# Side-chain changes in a nanobody designed against an SEC-C motif-containing protein

The target was an SEC-C motif-containing protein from Actinomycetes, or possibly one domain of it.

Target sequence: MHRGEETAETAVRLMRSRFSAFAVEDEAYLLATWHPATRPERIGFDDGTRWTRLEVVRTEGGGPEDDRGLVEFRAHYLAGTEPGEMHEVSRFVRHDGRWVYVRGKVS

Starting nanobody, numbered sequentially along the chain: QVQLQESGGGLVQPGGSLRLSCAASGFTIRDYLMRWYRQAPGEEREFVAFIKPGSDTTNYADSVKGRFTISRDNGKNTLYLQMNSLKPEDTAVYFCVAIYGMEVLSWGQGTQVTVSS

Predicted starting complex, target first:
């Protein structure tokens, strides 16, 4: 992420940047893009998982003119050499003019 | 208060069997990706097996496939690892972990498994 160019225009853009941050375990970026009301003190990274690809399934809202959005995605990973996927619907809102992650529902 | 507690480790001869348990409190294991990891002295943590939330879909590292079985009992809120045909290279501390989405919710404290003559 480039300083000054990291403000996501859409919820999907934020989700993609956060996925990348999980893949490189960038805790500072993840906490900075998390809504303060739901933000954890620390992030537990799963060092046995290598995140490989984000598949955006659908979105609701989250556009440049919106203040709320949902992103449904599958995050693909390797656990050792074994492929797997995680499915989530993540909720995003604007907070102080910036998109932030609020919470997700895994299914 | 979220906690995971492993038990069932011990000393066993090569070819033997052990069953590890991981009791969960403070959350329902049915809703979480549950994994076993292991770590031998001086080595990095190694993936062993996982079981997906909501289903019995499982996955295993190649090194344990066909010998180990991961399962859970939602009624007892407990994750299991049945380990058969144990080998000296299976010697490690075994940890269970609960994962929600891309984040670890909790790690267990670990239980020692030693496979030796």
């Amino acid at each position: 992420m480039h300083r000054g160019e990291e403000t996501a225009e859409t919820a999907v853009r934020l989700m993609r940047s956060r996925f990348s941050a999980f893949a490189v375990e960038d805790e500072a970026y993840l906490l900075a893009t998390w809504h303060p009301a739901t933000r954890p003190e620390r992030i537990g990274f799963d060092d046995g998982t290598r995140w490989t690809r984000l598949e955006v399934v659908r979105t609701e809202g989250g556009g440049p003119e919106d203040d709320r959005g949902l992103v449904e995605f599958r995050a693909h990973y390797l656990a050792g050499t074994e492929p797997g996927e995680m499915h989530e619907v993540s909720r995003f809102v604007r907070h102080d003019g910036r998109w932030v992650y609020v919470r997700g529902k895994v299914s | 208060q979220v906690q995971l507690q492993e038990s069932g480790g011990g000393l066993v001869q090569p070819g033997g069997s052990l069953r590890l348990s991981c009791a969960a409190s403070g959350f329902t294991i049915r809703d979480y990706l549950m994994r076993w990891y292991r770590q031998a002295p001086g080595e990095e943590r190694e993936f062993v097996a996982f079981i997906k939330p909501g289903s019995d879909t499982t996955n295993y590292a190649d090194s344990v496939k066909g010998r180990f079985t991961i399962s859970r009992d939602n009624g007892k809120n407990t994750l299991y690892l049945q380990m058969n045909s144990l080998k000296p290279e299976d010697t490690a501390v075994y940890f269970c972990v609960a994962i929600y989405g891309m984040e670890v919710l909790s790690w267990g404290q670990g239980t020692q498994v030693t496979v030796s003559s």

All structures and outcomes described here are computational predictions, not measurements.

## 1. R35Y + G101L

For the R35Y + G101L candidate, predicted binding was far worse than for the starting design. In the binder's CDR1, Arg35 had formed a salt bridge with target Asp46 and a hydrogen bond to Thr49, while Gly101 in CDR3 had grazed target Trp51, Met86, Glu88 and Val106. The candidate could not be placed reliably. Lost charge, added bulk or both may have been responsible, and the starting sequence remained the working design.

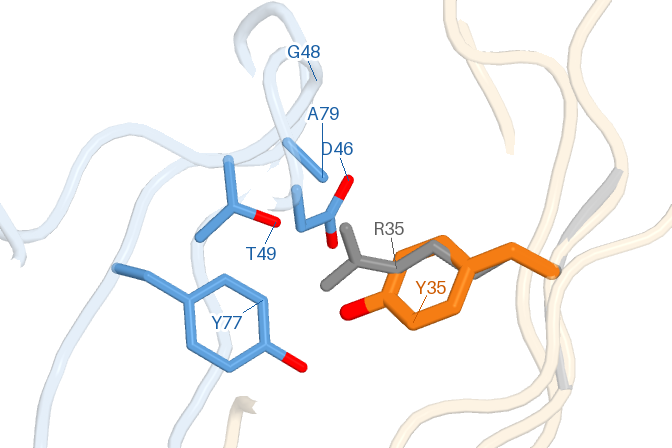
R35Y overlaid on the earlier complex near target Asp46 and Thr49, with the old side chain gray, the new one orange and target residues blue. Only one of the repeated predictions is pictured each time, with dashes for its possible hydrogen bonds; the discussion ignores those that don't recur across predictions.

## 2. R35K + Y100F

R35K + Y100F left predicted binding about unchanged and was not adopted. Binder Lys35, also positively charged, reproduced arginine's bonds to target Asp46 and Thr49. In CDR3, Phe100 lacked the hydroxyl of Tyr100 and lost the hydrogen bond to the backbone of target Val106, but still lay against that residue and now also met Gly104.

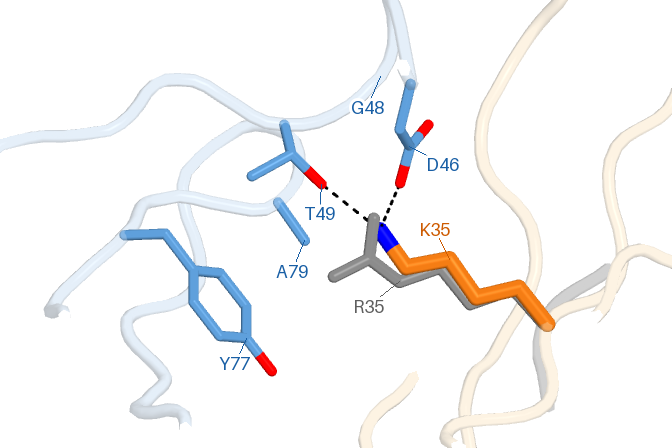
R35K beside target Asp46, Gly48 and Thr49.

## 3. F50Y + M102L

In the modelled complex, F50Y + M102L bound about as favorably as the working design, which was retained. Binder Phe50 in CDR2 had rested on target Ala79, whereas tyrosine only brushed Ala79 and Tyr77. Met102 in CDR3 had occupied a hydrophobic pocket of target Phe19, Phe22, Trp51, Phe73 and Met86. Leucine stayed against Phe19, Phe22 and Trp51, perhaps preserving enough of the fit.

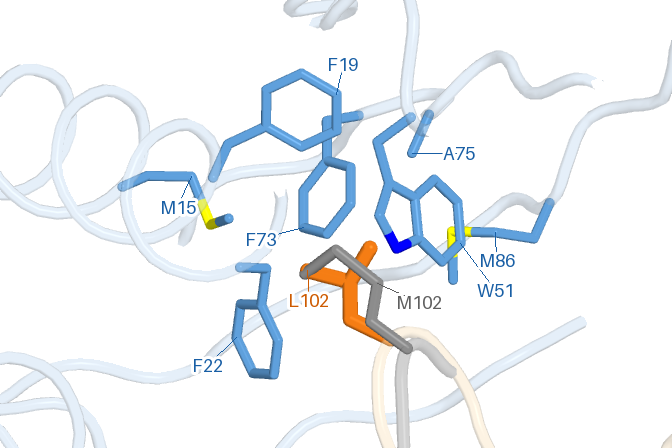
M102L among target Phe19, Phe22, Trp51, Phe73 and Met86.

## 4. L33T + G54N

With L33T + G54N, the interface was predicted to improve, and this candidate became the working design. In CDR1, Leu33 had grazed target Tyr77 and Thr33 made no steady contact. In CDR2, Asn54 brushed target Val106, where glycine had made no lasting contact. Elsewhere, binder Arg35 settled against Tyr77, while Tyr37 lost a hydrogen bond to the target's Gly48 backbone and Met102 lost contact with Phe73. These contacts did not clearly explain the gain.

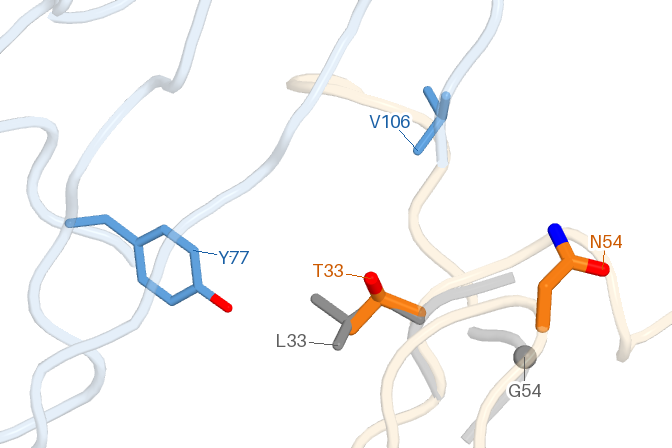
L33T + G54N with target Tyr77 and Val106.

## 5. N54Q + Y100F

The prediction for N54Q + Y100F was that it would bind much more weakly, and it was set aside. Binder Gln54 lost the light contact with target Val106. Tyr100 had hydrogen-bonded to the backbone of target Gly104 and Val106, but Phe100 merely lay against Gly104. Binder Asn59 also lost its bond to the Pro83 backbone, and Glu103 left target Phe22 and Ile43. Since Y100F had been tolerated alongside R35K, the missing hydroxyl could not be assumed to explain the whole loss.

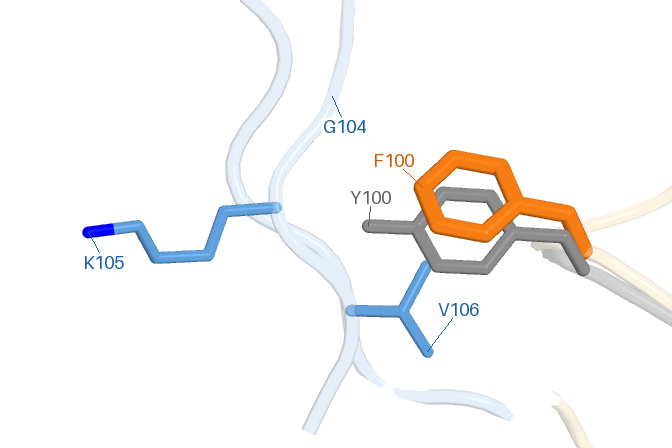
Y100F beside target Gly104, Lys105 and Val106.

## 6. M102L

Modelled on its own, M102L bound less favorably than the working design and was rejected. Leucine added target Phe73 and Met86 to methionine's contacts with Phe19, Phe22 and Trp51, but the nanobody shifted. Binder Arg35 gained packing against Asp46 and Tyr100 against Lys105, while Arg35 lost packing against Tyr77, Phe47 against Glu82, and Asn59 its bond to Pro83. Branched leucine may fit less adaptably than flexible methionine, at a cost that depends on context, given its neutral result with F50Y.

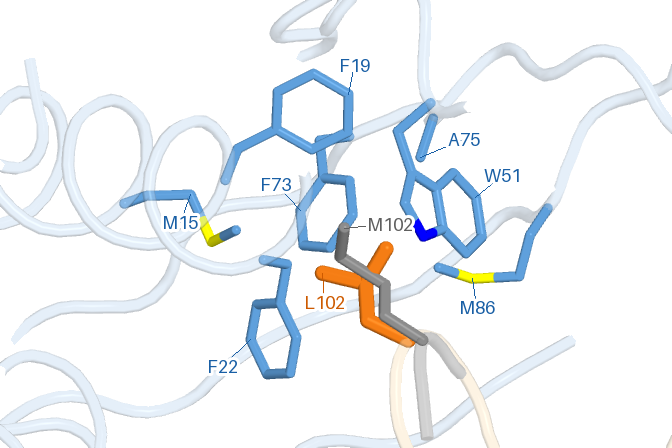
M102L surrounded by target Phe19, Phe22, Trp51, Phe73 and Met86.

## 7. N54R + M102F

For N54R + M102F, the predicted interface was far poorer, and neither change was kept. Binder Asn54 had lightly met target Val106 and Met102 had sat in the aromatic pocket, but no dependable arrangement emerged for the candidate. A rigid ring might crowd the pocket, although the long, charged Arg54 could equally have interfered.

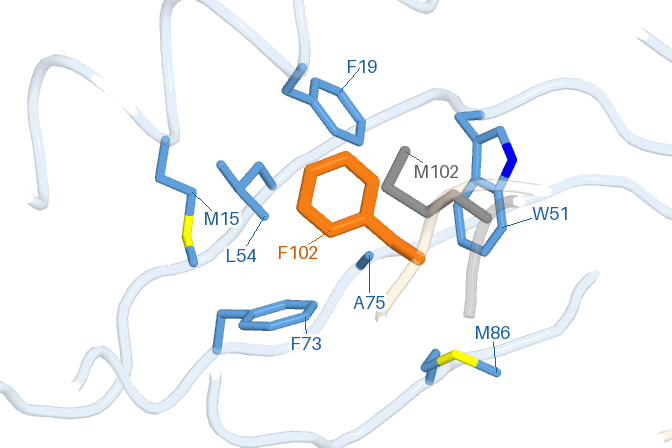
M102F near target Phe19, Trp51, Phe73 and Met86.

## 8. M102S + V104A

M102S + V104A was predicted to bind much more weakly and was discarded. Binder Val104 in CDR3 had lain against target Gly44 and Asp46, with a main-chain hydrogen bond to Gly44. Alanine could in principle keep that bond but offered less surface, and small, polar serine was unlikely to fill the pocket left by Met102. The model found no convincing complex.

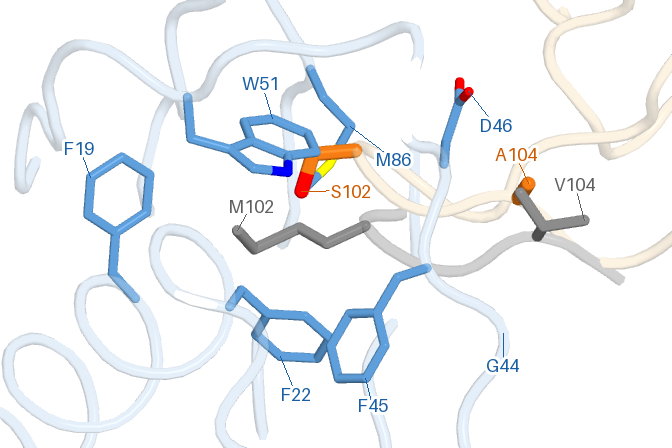
M102S + V104A overlaid on the earlier complex near target Phe19, Phe22, Gly44, Asp46 and Trp51.

## 9. R35I

In the computed complex, R35I bound far less favorably than the working design and was dropped. Binder Arg35 had paired with target Asp46 and hydrogen-bonded to Thr49 and Tyr77. Isoleucine could make none of these side-chain bonds, and the binding mode became uncertain. This lone change, together with the tolerance of lysine, suggested a need for a long, positive side chain.

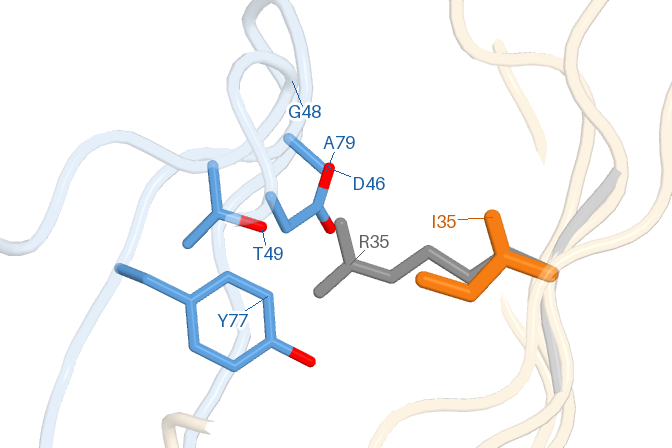
R35I superimposed on the earlier complex beside target Asp46, Thr49 and Tyr77.

## 10. R35P + N59D

With R35P + N59D, binding was predicted to fall sharply, and the working design stood. Binder Asn59 in CDR2 had rested against target Glu82 and bonded to the Pro83 backbone. Aspartate would bring like charges together there, while proline would remove the salt bridge to target Asp46 and could distort the binder's strand. No reliable complex was obtained.

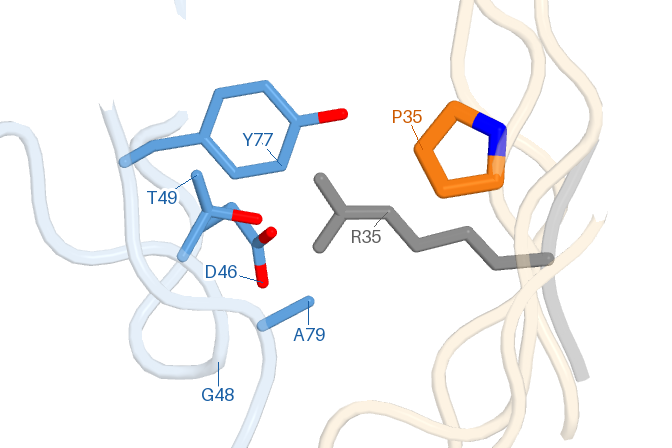
R35P with target Asp46, Thr49 and Tyr77.

## 11. Y100L

The result of Y100L was far weaker predicted binding, so tyrosine was kept. Binder Tyr100 had lain against target Val106 and bonded to the backbone there and at Gly104. With leucine, the nanobody had no well-defined position. Because phenylalanine had been tolerated once, hydrophobicity without an aromatic ring appeared insufficient.

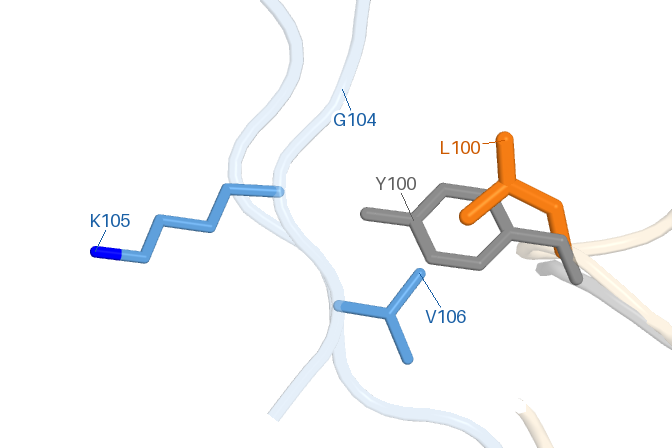
Y100L next to target Gly104, Lys105 and Val106.

## 12. R35Q + I99Y

As modelled, R35Q + I99Y bound far less favorably than the working design and was not pursued. Glutamine at binder position 35 could form hydrogen bonds but no salt bridge with target Asp46. Tyrosine added bulk in CDR3, where Ile99 had only skimmed that same aspartate. Either change could have caused the loss of a credible binding mode.

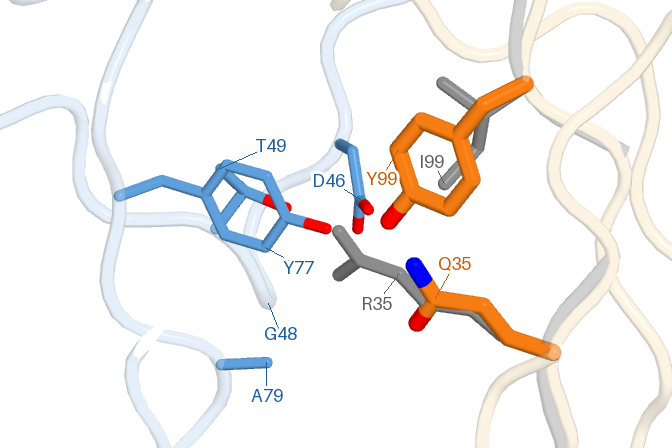
R35Q + I99Y laid onto the earlier complex near target Asp46, Thr49 and Tyr77.

## 13. Y100E

For Y100E, the computed interface was far worse, and the change was rejected. Glutamate replaced the binder ring that had lain against target Val106, and its carboxylate could not donate hydrogen bonds as tyrosine's hydroxyl could. The complex could not be modelled with confidence, again consistent with a preference for an aromatic residue.

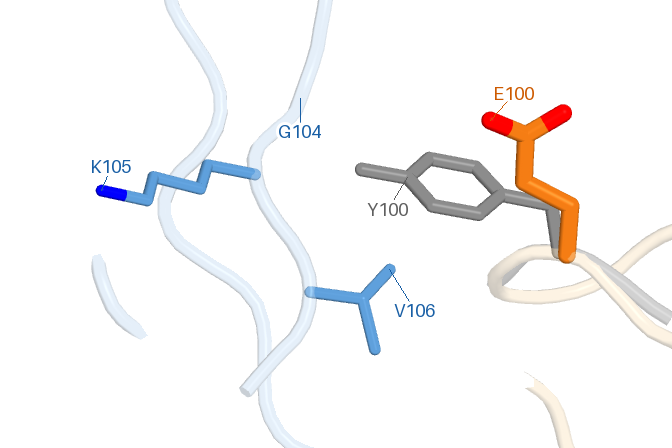
Y100E alongside target Gly104, Lys105 and Val106.

## 14. M102F + V104S

M102F + V104S gave much weaker predicted binding and was not carried forward. Binder Met102 had contacted target Phe19, Phe22 and Trp51, and Val104 had covered Gly44 and Asp46, but the candidate found no trustworthy placement. Phenylalanine had now fared badly with different partners, which cast suspicion on it without clearing the smaller, polar Ser104.

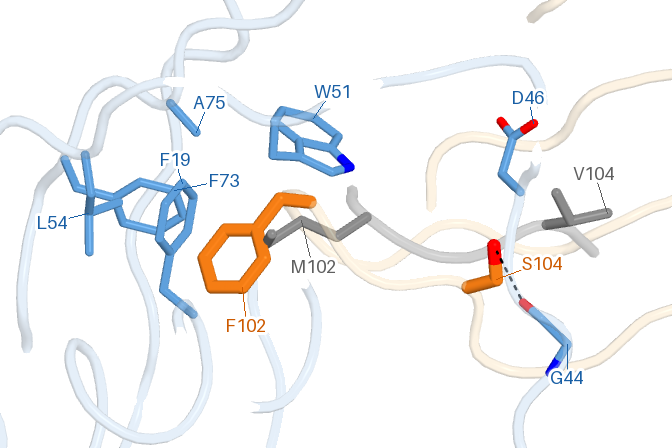
M102F + V104S with target Phe19, Gly44, Asp46 and Trp51.

## 15. R35T + N59P

In the predicted complex, R35T + N59P bound far less favorably than the working design, which was kept. Threonine was short and uncharged, a poor substitute for binder Arg35 opposite target Asp46. Proline lacked the side-chain amide of Asn59, which had sat by target Glu82 and Pro83. The nanobody's placement was unreliable, and the effects could not be separated.

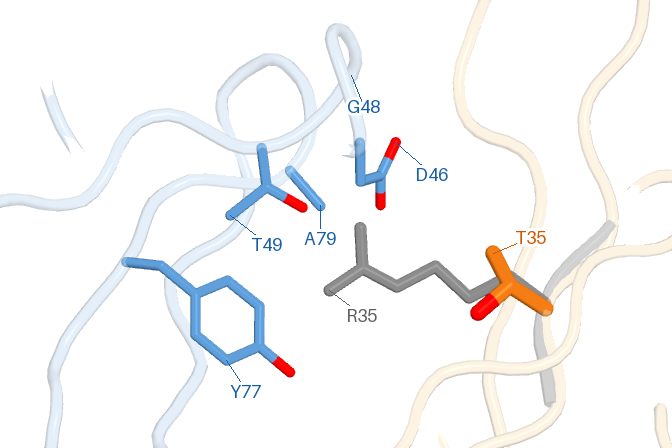
R35T overlaid on the earlier complex by target Asp46, Thr49 and Tyr77.

## 16. K52Q

For K52Q, predicted binding was far better, and this candidate became the working design. Binder Lys52 in CDR2 had made only marginal contact with target Glu85, despite their opposite charges. Glutamine hydrogen-bonded to that residue's backbone, while binder Met102 regained target Phe73 and Glu103 lost Ile43. A well-placed neutral amide apparently suited this strand better than a loosely paired charge.

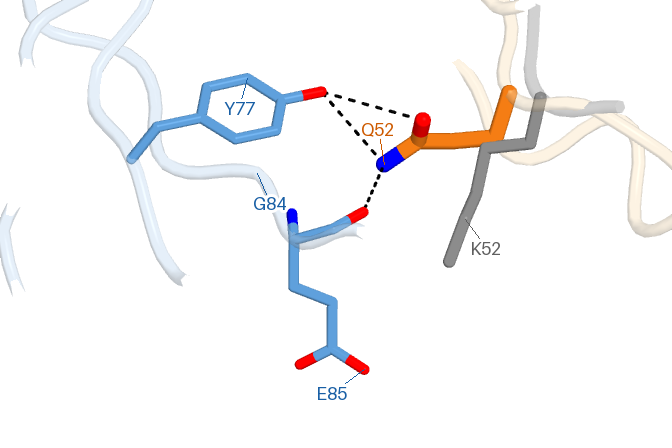
K52Q beside target Tyr77, Gly84 and Glu85.

## 17. T33Q + N59D

T33Q + N59D was expected to weaken binding greatly and was abandoned. Binder Thr33 had by now been in light contact with target Tyr77, and Asn59 had adjoined Glu82 and Pro83. No secure binding mode was found. Repulsion between Asp59 and target Glu82 was plausible, but N59D was never examined alone.

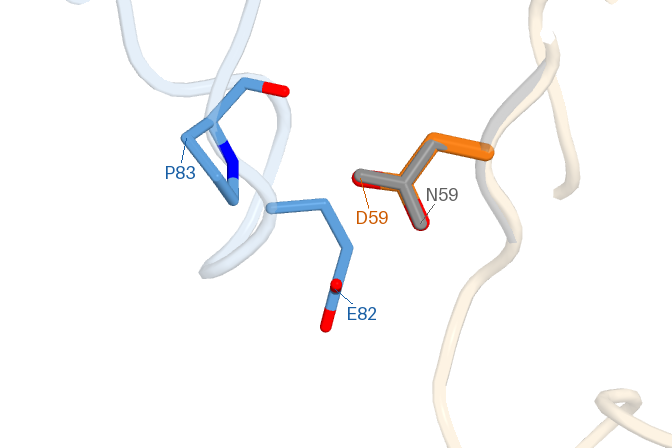
N59D superimposed on the earlier complex near target Glu82 and Pro83.

## 18. T33E + G101S

In the modelled complex, T33E + G101S bound more favorably than the working design and replaced it. Binder Glu33 hydrogen-bonded to target Tyr77, which threonine had only grazed, and Ser101 bonded to target Glu88, which glycine had merely approached. Binder Phe50 gained contact with Tyr77, Tyr100 a bond to the Gly104 backbone, and Met102 contact with Met86, while Ile99 lost Asp46 and Met102 lost Phe73. The new polar bonds probably helped, though neither change could be credited alone.

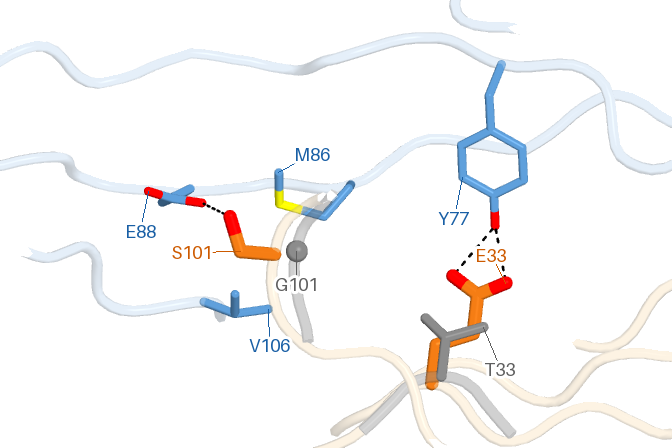
T33E + G101S with target Tyr77, Met86, Glu88 and Val106.

## 19. Q52N + S101V

With Q52N + S101V, the interface was predicted to be far worse, and both changes were rejected. Binder Gln52 had linked target Tyr77 and the Glu85 backbone, a span that asparagine may have been too short to cover. Valine was bulkier than Ser101 and had no hydroxyl for target Glu88. The resulting complex was too uncertain to interpret.

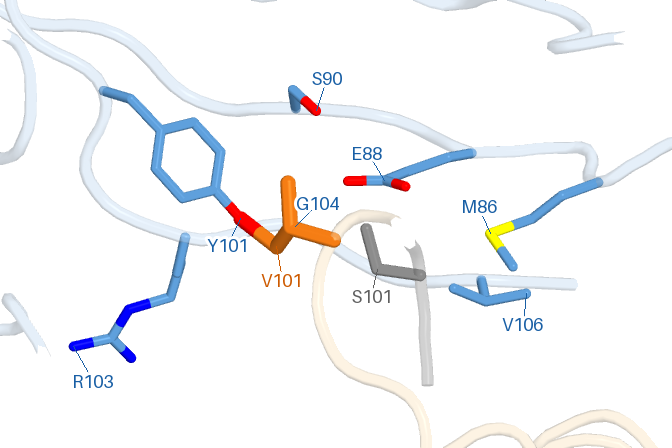
S101V near target Met86, Glu88 and Val106.

## The final design and the preferences of the target

The best design was candidate 18, which differed from the start by L33E + K52Q + G54N + G101S. Its interface was modelled with confidence, and its predicted binding was far better than that of the starting nanobody.

Final sequence: QVQLQESGGGLVQPGGSLRLSCAASGFTIRDYEMRWYRQAPGEEREFVAFIQPNSDTTNYADSVKGRFTISRDNGKNTLYLQMNSLKPEDTAVYFCVAIYSMEVLSWGQGTQVTVSS

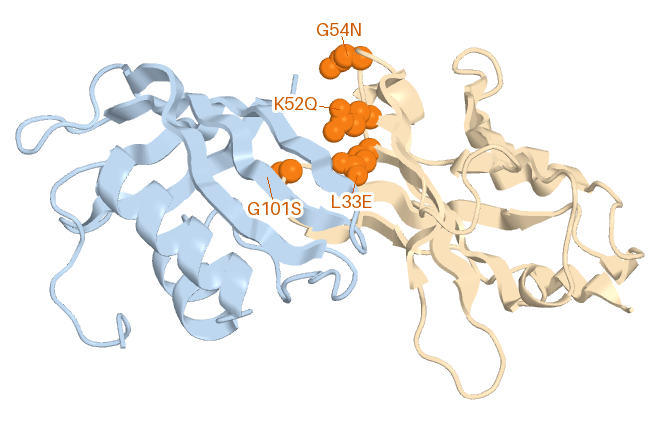
The whole final complex, with the target pale blue, the binder pale orange and side chains that differ from the start as orange spheres.

The predictions favored a long, positive side chain at binder position 35, facing target Asp46 and Thr49. In CDR3 they favored an aromatic residue at 100, preferably tyrosine, against Gly104 and Val106, and flexible methionine at 102 in the pocket around Phe19, Phe22 and Trp51. Glutamine at 52, bonded to Tyr77 and the Glu85 backbone, gave the only gain traceable to a single change.

On evidence from paired changes, the models also favored glutamate at binder position 33 for target Tyr77, serine at 101 for Glu88, asparagine at 54, asparagine at 59 beside Glu82 and Pro83, and valine at 104 against Gly44. The binder's framework contributed too, with Tyr37 bonded to target Asp46, and Phe47 and Lys65 engaging Glu82, although these positions were never varied.

The predictions argued most clearly against removing the positive charge at binder position 35 or the ring at 100. With less certainty, they disfavored replacing Met102, shortening Gln52, shrinking Val104, lengthening Asn54, placing a branched hydrophobic residue at 101, or putting aspartate or proline at 59.